Mutating a helical minibinder against a DUF2147 protein

The starting design was an 87-residue helical minibinder that lay with its second helix across the strands and loops of its target, a DUF2147 domain-containing protein from Erythrobacteraceae.

Target sequence: MFKSLRFAAIAATASLIAAPALAQSSPVLGTWATAVDVQGQKIEAEMTFSQAGGAYAVAIKDGPMPGAPADAPPMESKISDVVVDGSKFTFKRALTTPQGAMNLTYTGTVDGDKLSGEVGSDFGPIAITGSRK

Starting binder sequence: SEEELEEEFERELEEFEQLHEEMQSFEGEEDSEEERELKEEIMKLMREFKFMMFFLGYSEQYYEIMLELMKKIIKLFKKYLKLKQQQ

Predicted structure:
Amino acid sequence: MFKSLRFAAIAATASLIAAPALAQSSPVLGTWATAVDVQGQKIEAEMTFSQAGGAYAVAIKDGPMPGAPADAPPMESKISDVVVDGSKFTFKRALTTPQGAMNLTYTGTVDGDKLSGEVGSDFGPIAITGSRK
Amino acid sequence: SEEELEEEFERELEEFEQLHEEMQSFEGEEDSEEERELKEEIMKLMREFKFMMFFLGYSEQYYEIMLELMKKIIKLFKKYLKLKQQQ
């Protein structure tokens, strides 16, 4: 029995299953409750790592700054240079505040439900920790 | 009072800057183990102080905490400089 056209179509559809093997899930993906503790002052935020196509993205929602006026505008920031490699991450954050601008570099590692790393600035590194939400 | 706290803060900040500059004048000189340990502690506390100044310095409720941290750093500056000047 001749099945040439049907075999060619079947072979082409079998190739579609290999494409999803290139999409990889990273343990960094998801939402993290983070904290920076400085002299007993806990500065909290939520960090969300996501992936669209071959690109990673980070969104940060800062918690209320201790002692800020209730009507204070949120800090403005721009995220750039997001890299996720296995359980490790790095990205840059250009932060604008009433006190001025600051360029931050986040580096870190996740291990299960725990996140640890550093926030680098002109002042040097400060530890950041987190837990998966 | 708030005015007295602000005046003390400014006075201590001037001394802080003077001592920091004096410590930097020994840059490039070899440190003993004790001097290196002091320098590491100073650098850690200065990072925290600068971070608090930038992110929290608009709120007077943190002036006392920052003032105490600054005084602690000033003590360490003086200890480091005393060791350097005794050589």
């Amino acid at each position: 029995m001749f099945k040439s056209l049907r075999f060619a179509a079947i072979a082409a559809t079998a190739s579609l299953i290999a494409a999803p093997a290139l999409a990889q899930s990273s343990p960094v993906l998801g939402t993290w409750a983070t904290a920076v503790d400085v002299q007993g002052q806990k500065i909290e935020a939520e960090m969300t790592f996501s992936q669209a196509g071959g690109a990673y993205a980070v969104a940060i929602k800062d918690g209320p700054m201790p002692g800020a006026p209730a009507d204070a505008p949120p800090m403005e920031s721009k995220i750039s240079d997001v890299v996720v490699d296995g359980s490790k991450f790095t990205f840059k954050r250009a932060l604008t505040t009433p006190q001025g601008a600051m360029n931050l570099t986040y580096t870190g590692t996740v291990d299960g439900d725990k996140l640890s790393g550093e926030v680098g600035s002109d002042f040097g590194p400060i530890a950041i920790t987190g837990s998966r939400k | 009072s708030e005015e007295e706290l602000e005046e003390e803060f400014e006075r201590e900040l001037e001394e802080f800057e003077q001592l920091h500059e004096e410590m930097q004048s020994f840059e490039g000189e070899e440190d003993s183990e004790e001097e290196r340990e002091l320098k590491e502690e100073i650098m850690k506390l200065m990072r925290e102080f600068k971070f608090m100044m930038f992110f929290l310095g608009y709120s007077e409720q943190y002036y006392e905490i920052m003032l105490e941290l600054m005084k602690k750093i000033i003590k360490l500056f003086k200890k480091y400089l005393k060791l350097k000047q005794q050589q």

At the middle of the interface, the binder's F51, F54 and F55 met a largely hydrophobic surface that included target residues I43, L95, M102 and I126. Nearby, binder R47 and E48 formed hydrogen bonds with the target, while the following loop and third helix lined the edge of the site. All structures and effects described here were computed, and none has been confirmed by experiment. Each trial was built on and compared with the best design so far, the incumbent.

Trial 1 combined F54S in the second helix with S59L in the loop. F54 had touched target T97, G100, A101, M102 and F123, whereas S59 only grazed target G67. The pair was expected to leave affinity about the same. Serine kept only target M102, and leucine reached target M65 and A68. The gain may have offset the loss, though the trial could not separate them.

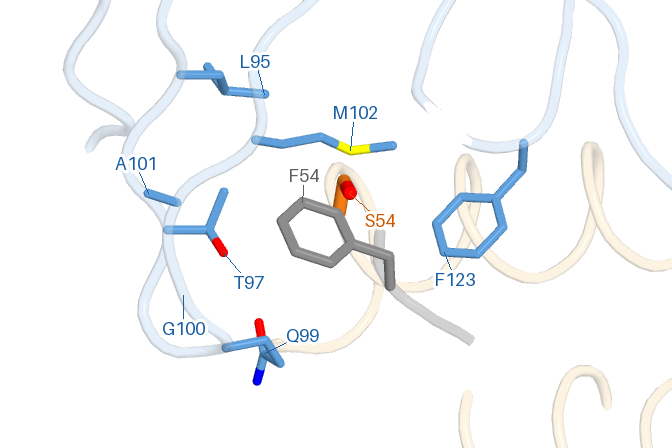
F54S near target T97, M102 and F123, with the old side chain in gray, the new one in orange and target residues in blue. Throughout, dashed lines are the polar contacts of just the one model drawn; the text follows the consensus of the predictions, so the two can differ.

Trial 2 paired L56M with L69F, replacing leucines that had rested against target Q41 and Q39, respectively. Predicted affinity hardly moved. Methionine met target P66 and made a backbone hydrogen bond to target Q99, while phenylalanine covered target V38 and Q39. Binder Y62, however, lost its hydrogen bond, so contacts seemed to have been traded for others of similar worth.

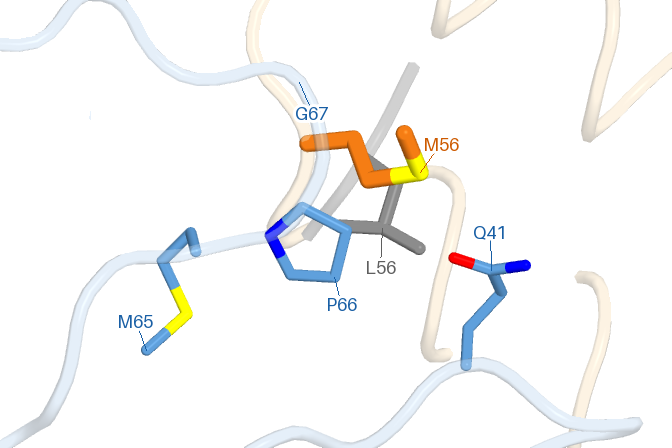
L56M beside target Q41, M65, P66 and G67.

In trial 3, Y58F removed the hydroxyl from a loop tyrosine that leaned on target Q99. No real change in affinity was expected. Phenylalanine kept the same partner, suggesting that the hydroxyl had contributed little.

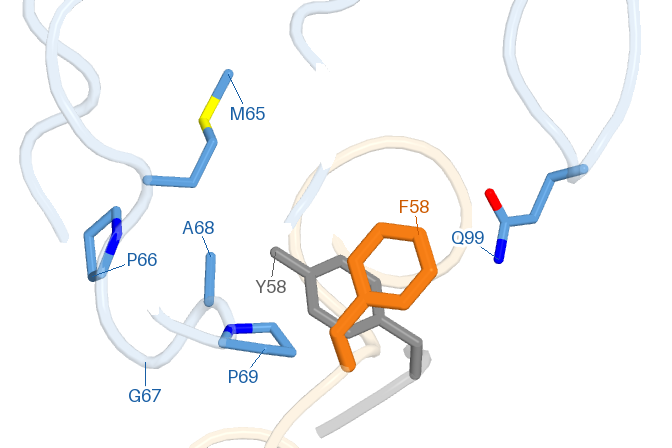
Y58F with target Q99 and the loop from M65 to P69.

Trial 4 tested Q61K in the third helix, where glutamine had just brushed target P66 and G67. The modelled affinity stayed level. Lysine likewise only skimmed target G67, and the position was probably too peripheral for its new charge to matter.

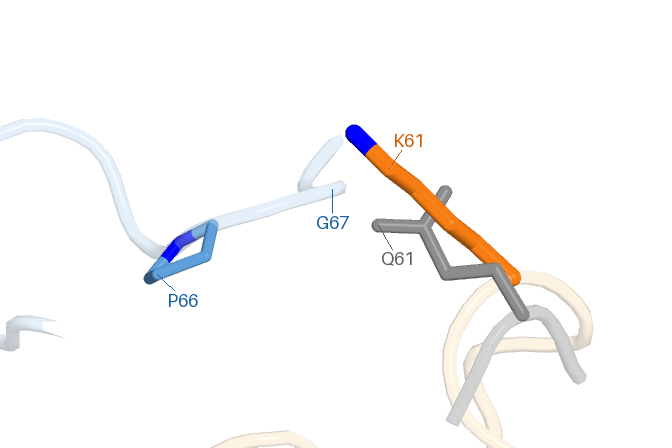
Q61K near target P66 and G67.

Trial 5 brought E48S and K50Y together. E48 had touched target V38 and hydrogen-bonded to target Q39, and K50 had lain against target F123. Affinity was expected to be essentially unchanged. Serine still met Q39 but without the hydrogen bond, and tyrosine stayed on F123. Either both mutations were mild or their effects cancelled.

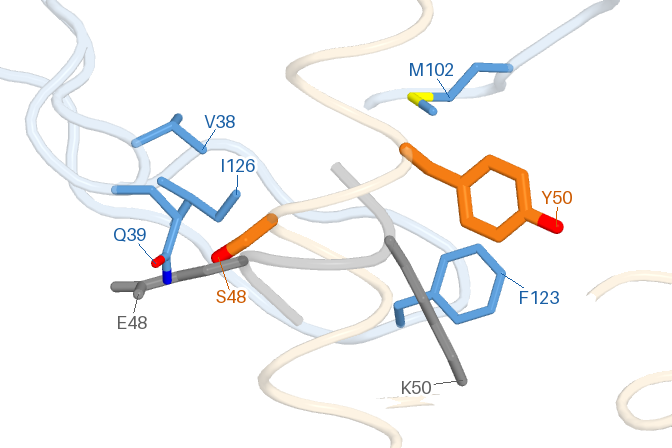
E48S and K50Y with target V38, Q39, M102, F123 and I126.

Trial 6 made S59M, at the loop serine with only a glancing contact to target G67. This was predicted to make little difference to affinity. Methionine extended to target M65 and A68, as leucine had, so extra hydrophobic contact with that target loop appeared to be worth little.

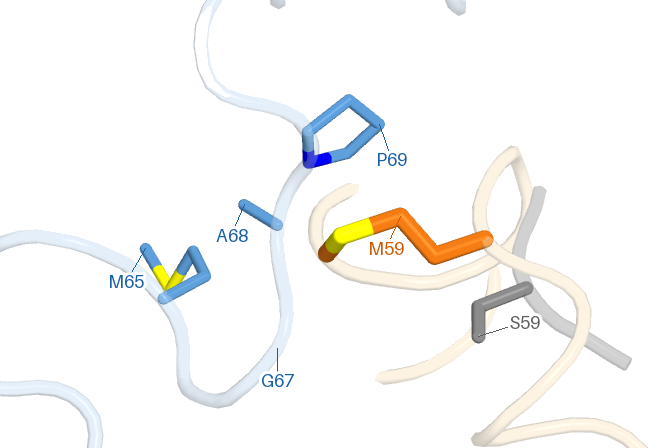
S59M beside target M65, G67, A68 and P69.

Trial 7 introduced E48Y, replacing the glutamate that touched target V38 and hydrogen-bonded to target Q39. The mutation was expected to reduce affinity sharply, and the starting design remained the incumbent. The variant could not be placed reliably on the target, leaving no new contacts to interpret. One possibility is that a bulky ring did not fit beside V38 and Q39.

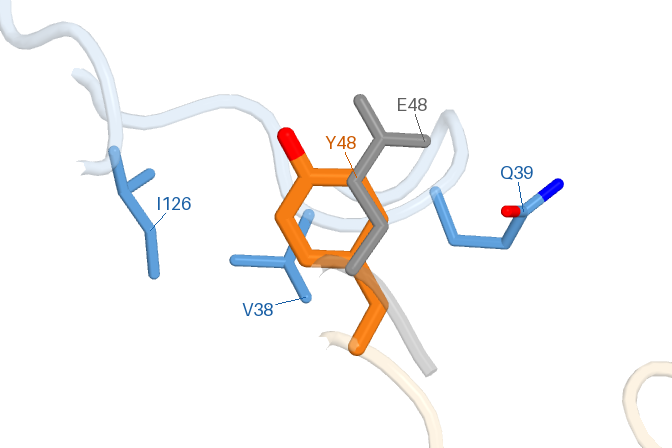
E48Y with target V38, Q39 and I126.

In trial 8, K50M replaced the lysine lying against target F123. It was expected to enhance affinity, and the variant became the incumbent. Methionine kept the same partner, while binder R47 gained contact with target I126 and binder F51 lost target V38. A flexible, uncharged side chain suits an aromatic neighbor, but the benefit could have come either from adding methionine or from removing lysine.

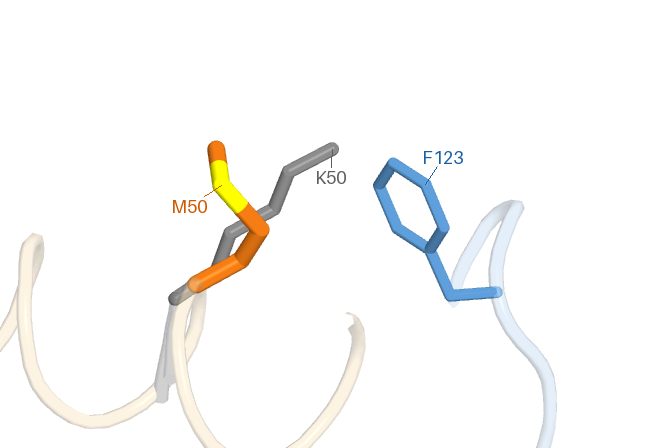
K50M beside target F123, with the old binder laid onto the new pose.

Trial 9 tried E48D, shortening the acid next to target V38 and Q39 by one carbon. The expected effect was enhanced affinity, so D48 joined M50 in the incumbent. Aspartate preserved the hydrogen bond to Q39 and nestled against both target residues. Farther away, binder Y58 settled onto target M65, A68 and P69. A compact side chain that could still hydrogen-bond may have let the helix seat better, which would also fit the results with serine and tyrosine.

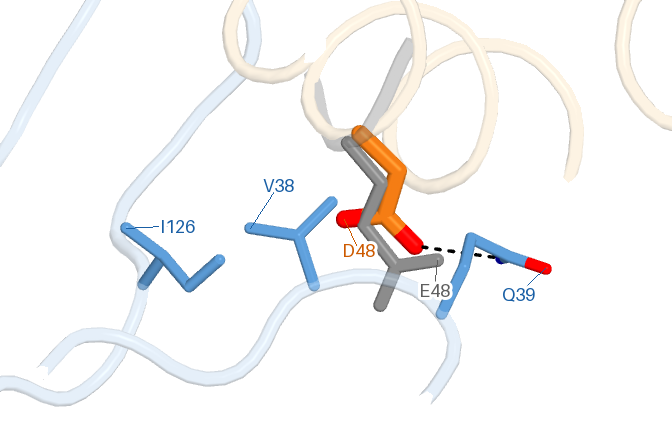
E48D with target V38, Q39 and I126.

Trial 10 combined F54S and F55I. In the incumbent, F54 touched target L95, G100, A101 and M102, and F55 touched target I43, M75 and L95. Together the mutations were expected to reduce affinity greatly, and they were dropped. Both smaller side chains reached only target M102, the binder shifted, and its M43 and M46 came away from target F123. Losing both rings probably left the hydrophobic surface underfilled. F54S had been tolerated in trial 1, but with another partner and an earlier incumbent, so F55I could not be blamed alone.

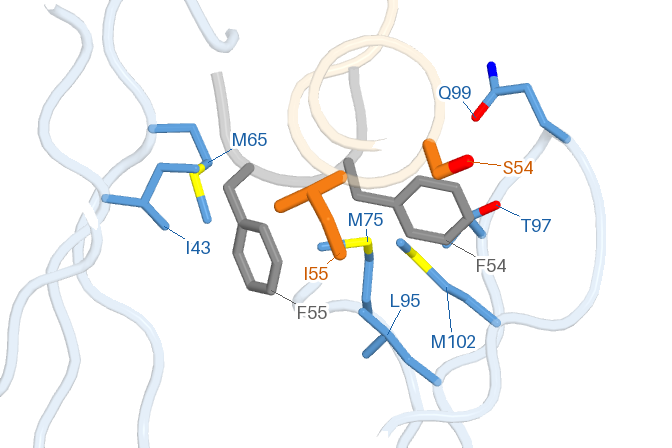
F55I and F54S among target I43, M75, L95, T97 and M102.

Trial 11 made Y58D, at a tyrosine that by then lay along target M65, A68, P69 and A72. Affinity was expected to hold roughly steady. Aspartate found no lasting partner, and binder S59 lost a backbone hydrogen bond with target P66, while binder F55 picked up target L104. The loop contacts looked extensive but apparently contributed little.

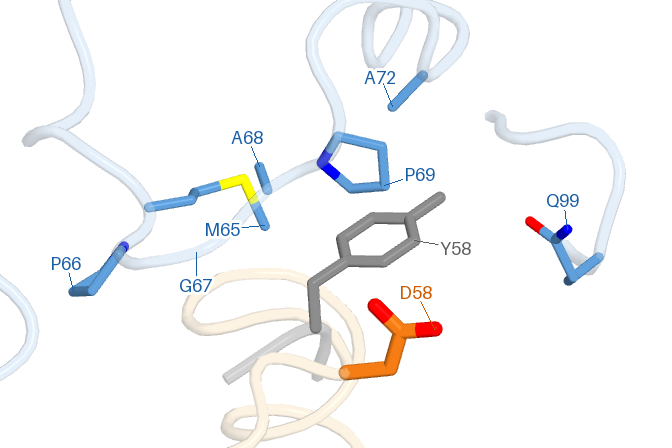
Y58D near target M65, A68, P69, A72 and Q99.

Trial 12 paired E64R and F77L in the third helix, where neither original residue had steady contact with the target. The combination was expected to enhance affinity, and both mutations passed into the incumbent. Neither new side chain engaged the target either, so the contacts did not explain the gain. An effect on the binder's charge or internal packing was possible, but neither mutation could be credited individually.

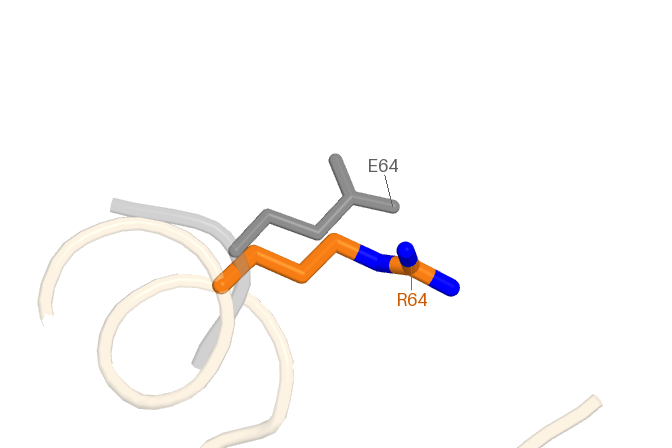
E64R on the binder, with no target residue close enough to be drawn.

In trial 13, F51Y added a hydroxyl to the ring seated among target I43, L104, V119 and I126. A large reduction in affinity was predicted. Tyrosine kept I126 and met target V38, but lost the rest of that cluster. A hydroxyl is costly to bury without a hydrogen-bond partner, which probably made the ring a poor match for these nonpolar residues.

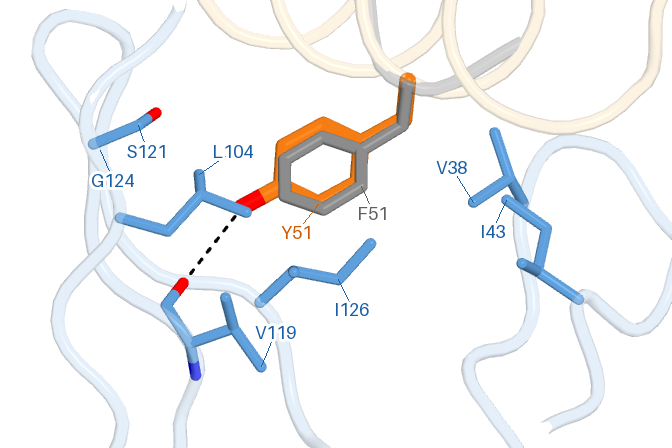
F51Y among target V38, I43, L104, V119 and I126.

Trial 14 moved to the first helix with H20F, replacing a histidine that had no consistent target contact. Computed affinity was much as before. Phenylalanine formed no stable contact either, so the added hydrophobic surface presumably had nothing on the target to work with.

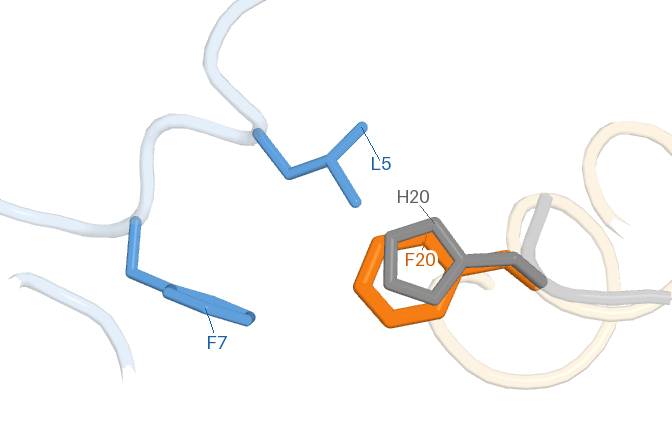
H20F with target L5 and F7.

Trial 15 tested Y63L, at a third-helix tyrosine that did not engage the target. It was expected neither to enhance nor to reduce affinity appreciably. Leucine also stayed out of the interface, although the nearby loop contacts rearranged. A backbone hydrogen bond between binder S59 and target P66 gave way to one between binder L56 and target G67, apparently an even exchange.

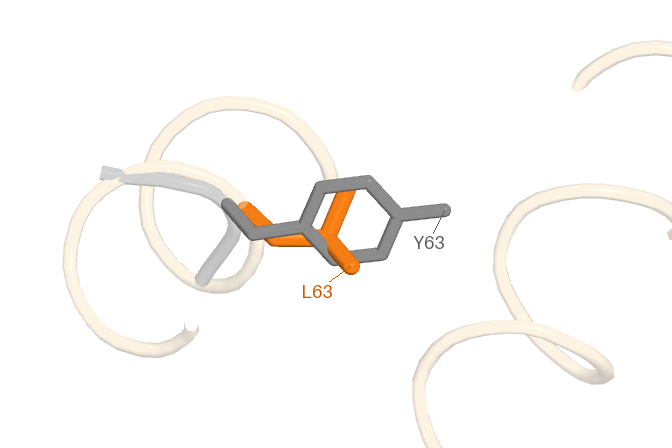
Y63L on the binder, with no target residue near enough to show.

Trial 16 introduced M50D, putting an acid in place of the methionine against target F123. Expected affinity remained about the same, and the incumbent kept methionine. Aspartate still touched F123. Because such different side chains performed alike, the gain in trial 8 seemed more likely to reflect the removal of lysine, perhaps of its positive charge, than a need for hydrophobicity.

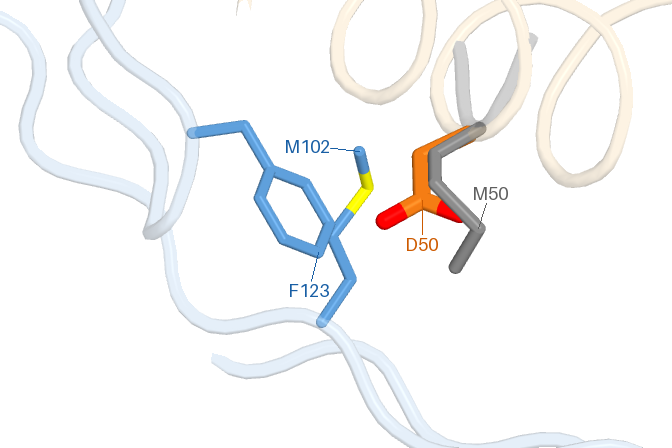
M50D beside target M102 and F123.

In trial 17, G57F placed a ring on a loop glycine that had only just reached target M65. The mutation was expected to reduce affinity. Phenylalanine did gain a contact with target Q99, but glycine permits backbone angles that other residues adopt poorly, and replacing it may have strained the turn out of the second helix.

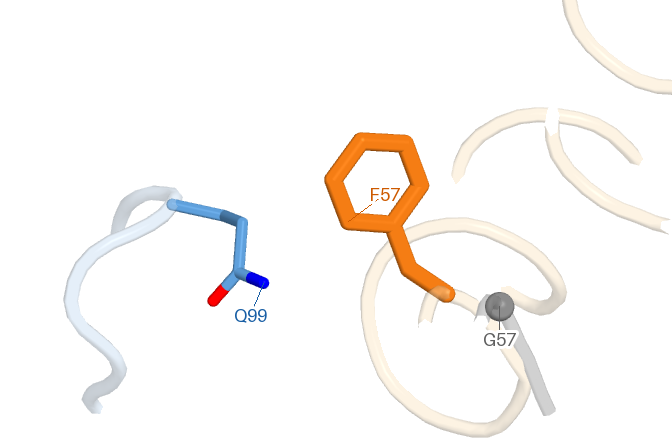
G57F next to target Q99.

Trial 18 made R47M. The arginine had lain against target F123 and I126 and hydrogen-bonded to the backbone of target P125. Reduced affinity was the predicted result, so arginine stayed. Methionine kept both hydrophobic partners and added target S121, but the hydrogen bond was gone, as was the one between binder S59 and target P66. Arginine's polar tip probably supplied an anchor that packing alone could not replace.

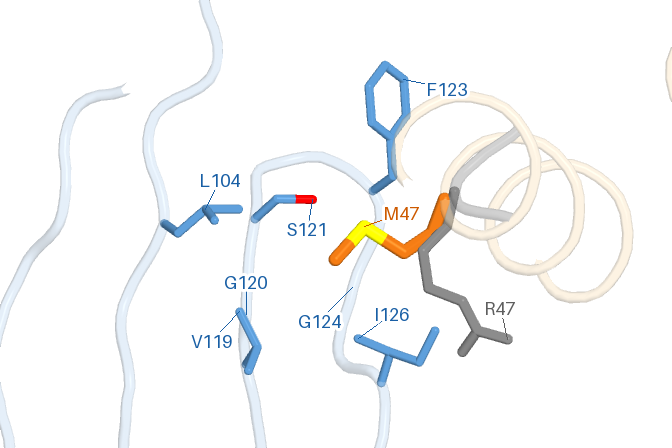
R47M with target S121, F123, G124 and I126.

Trial 19 tried Q18E, at a first-helix glutamine with no lasting target contact. No appreciable shift in affinity was expected. Glutamate also remained clear of the target, probably too far away for its charge to count.

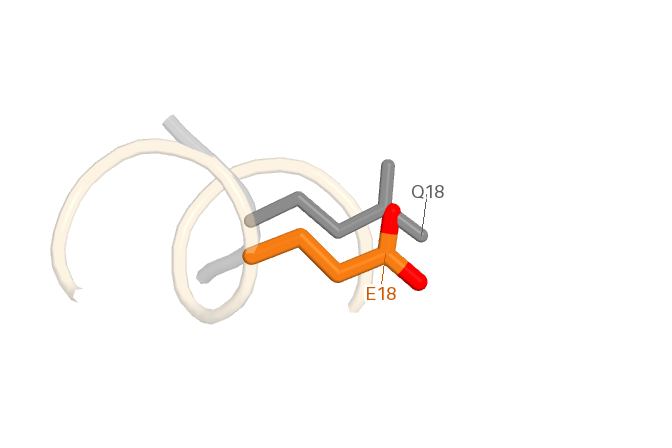
Q18E on the binder, with no target residue within drawing range.

The best design overall was the incumbent from trial 12, carrying E48D, K50M, E64R and F77L. Together these mutations were expected to enhance affinity greatly over the starting design, and the interface was predicted with confidence.

Final binder sequence: SEEELEEEFERELEEFEQLHEEMQSFEGEEDSEEERELKEEIMKLMRDFMFMMFFLGYSEQYYRIMLELMKKIIKLLKKYLKLKQQQ

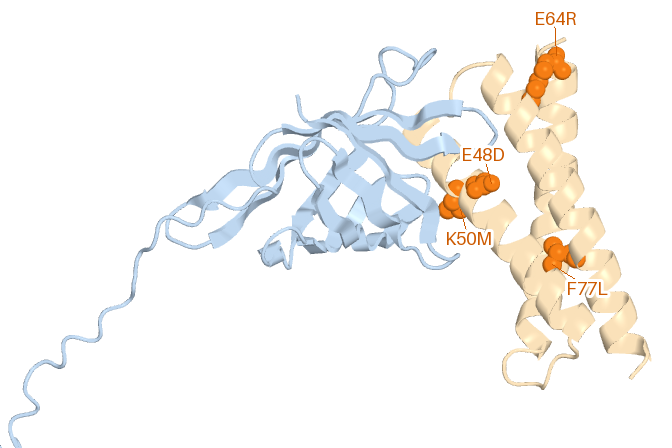
The whole final complex, with the target in pale blue, the binder in pale orange and the side chains that differ from the start as orange spheres.

For this target, the predictions favored a second helix with an aromatic center and polar anchors beside it. Binder position 51 was best served by phenylalanine, whose plain ring met target I43, L104, V119 and I126. Binder F54 and F55 covered the adjoining surface around target M75, L95 and M102, although their separate contributions were not established. The preferred anchors were arginine at binder position 47, hydrogen-bonded to the backbone of target P125, and a short acid at 48, hydrogen-bonded to target Q39. At binder position 50, beside target F123, methionine was favored over lysine, and aspartate did about as well as methionine. Binder R64 and L77 were favored as a pair, for reasons the contacts did not reveal.

The changes to avoid in the binder, according to the predictions, were a hydroxyl on the ring at 51, a bulky aromatic at 48, shrinking 54 and 55 together, removing the polar tip at 47, and putting a large residue in place of G57. Mutations at loop positions 58 and 59 or in the first helix made little difference to predicted affinity, even when they visibly added or removed contacts.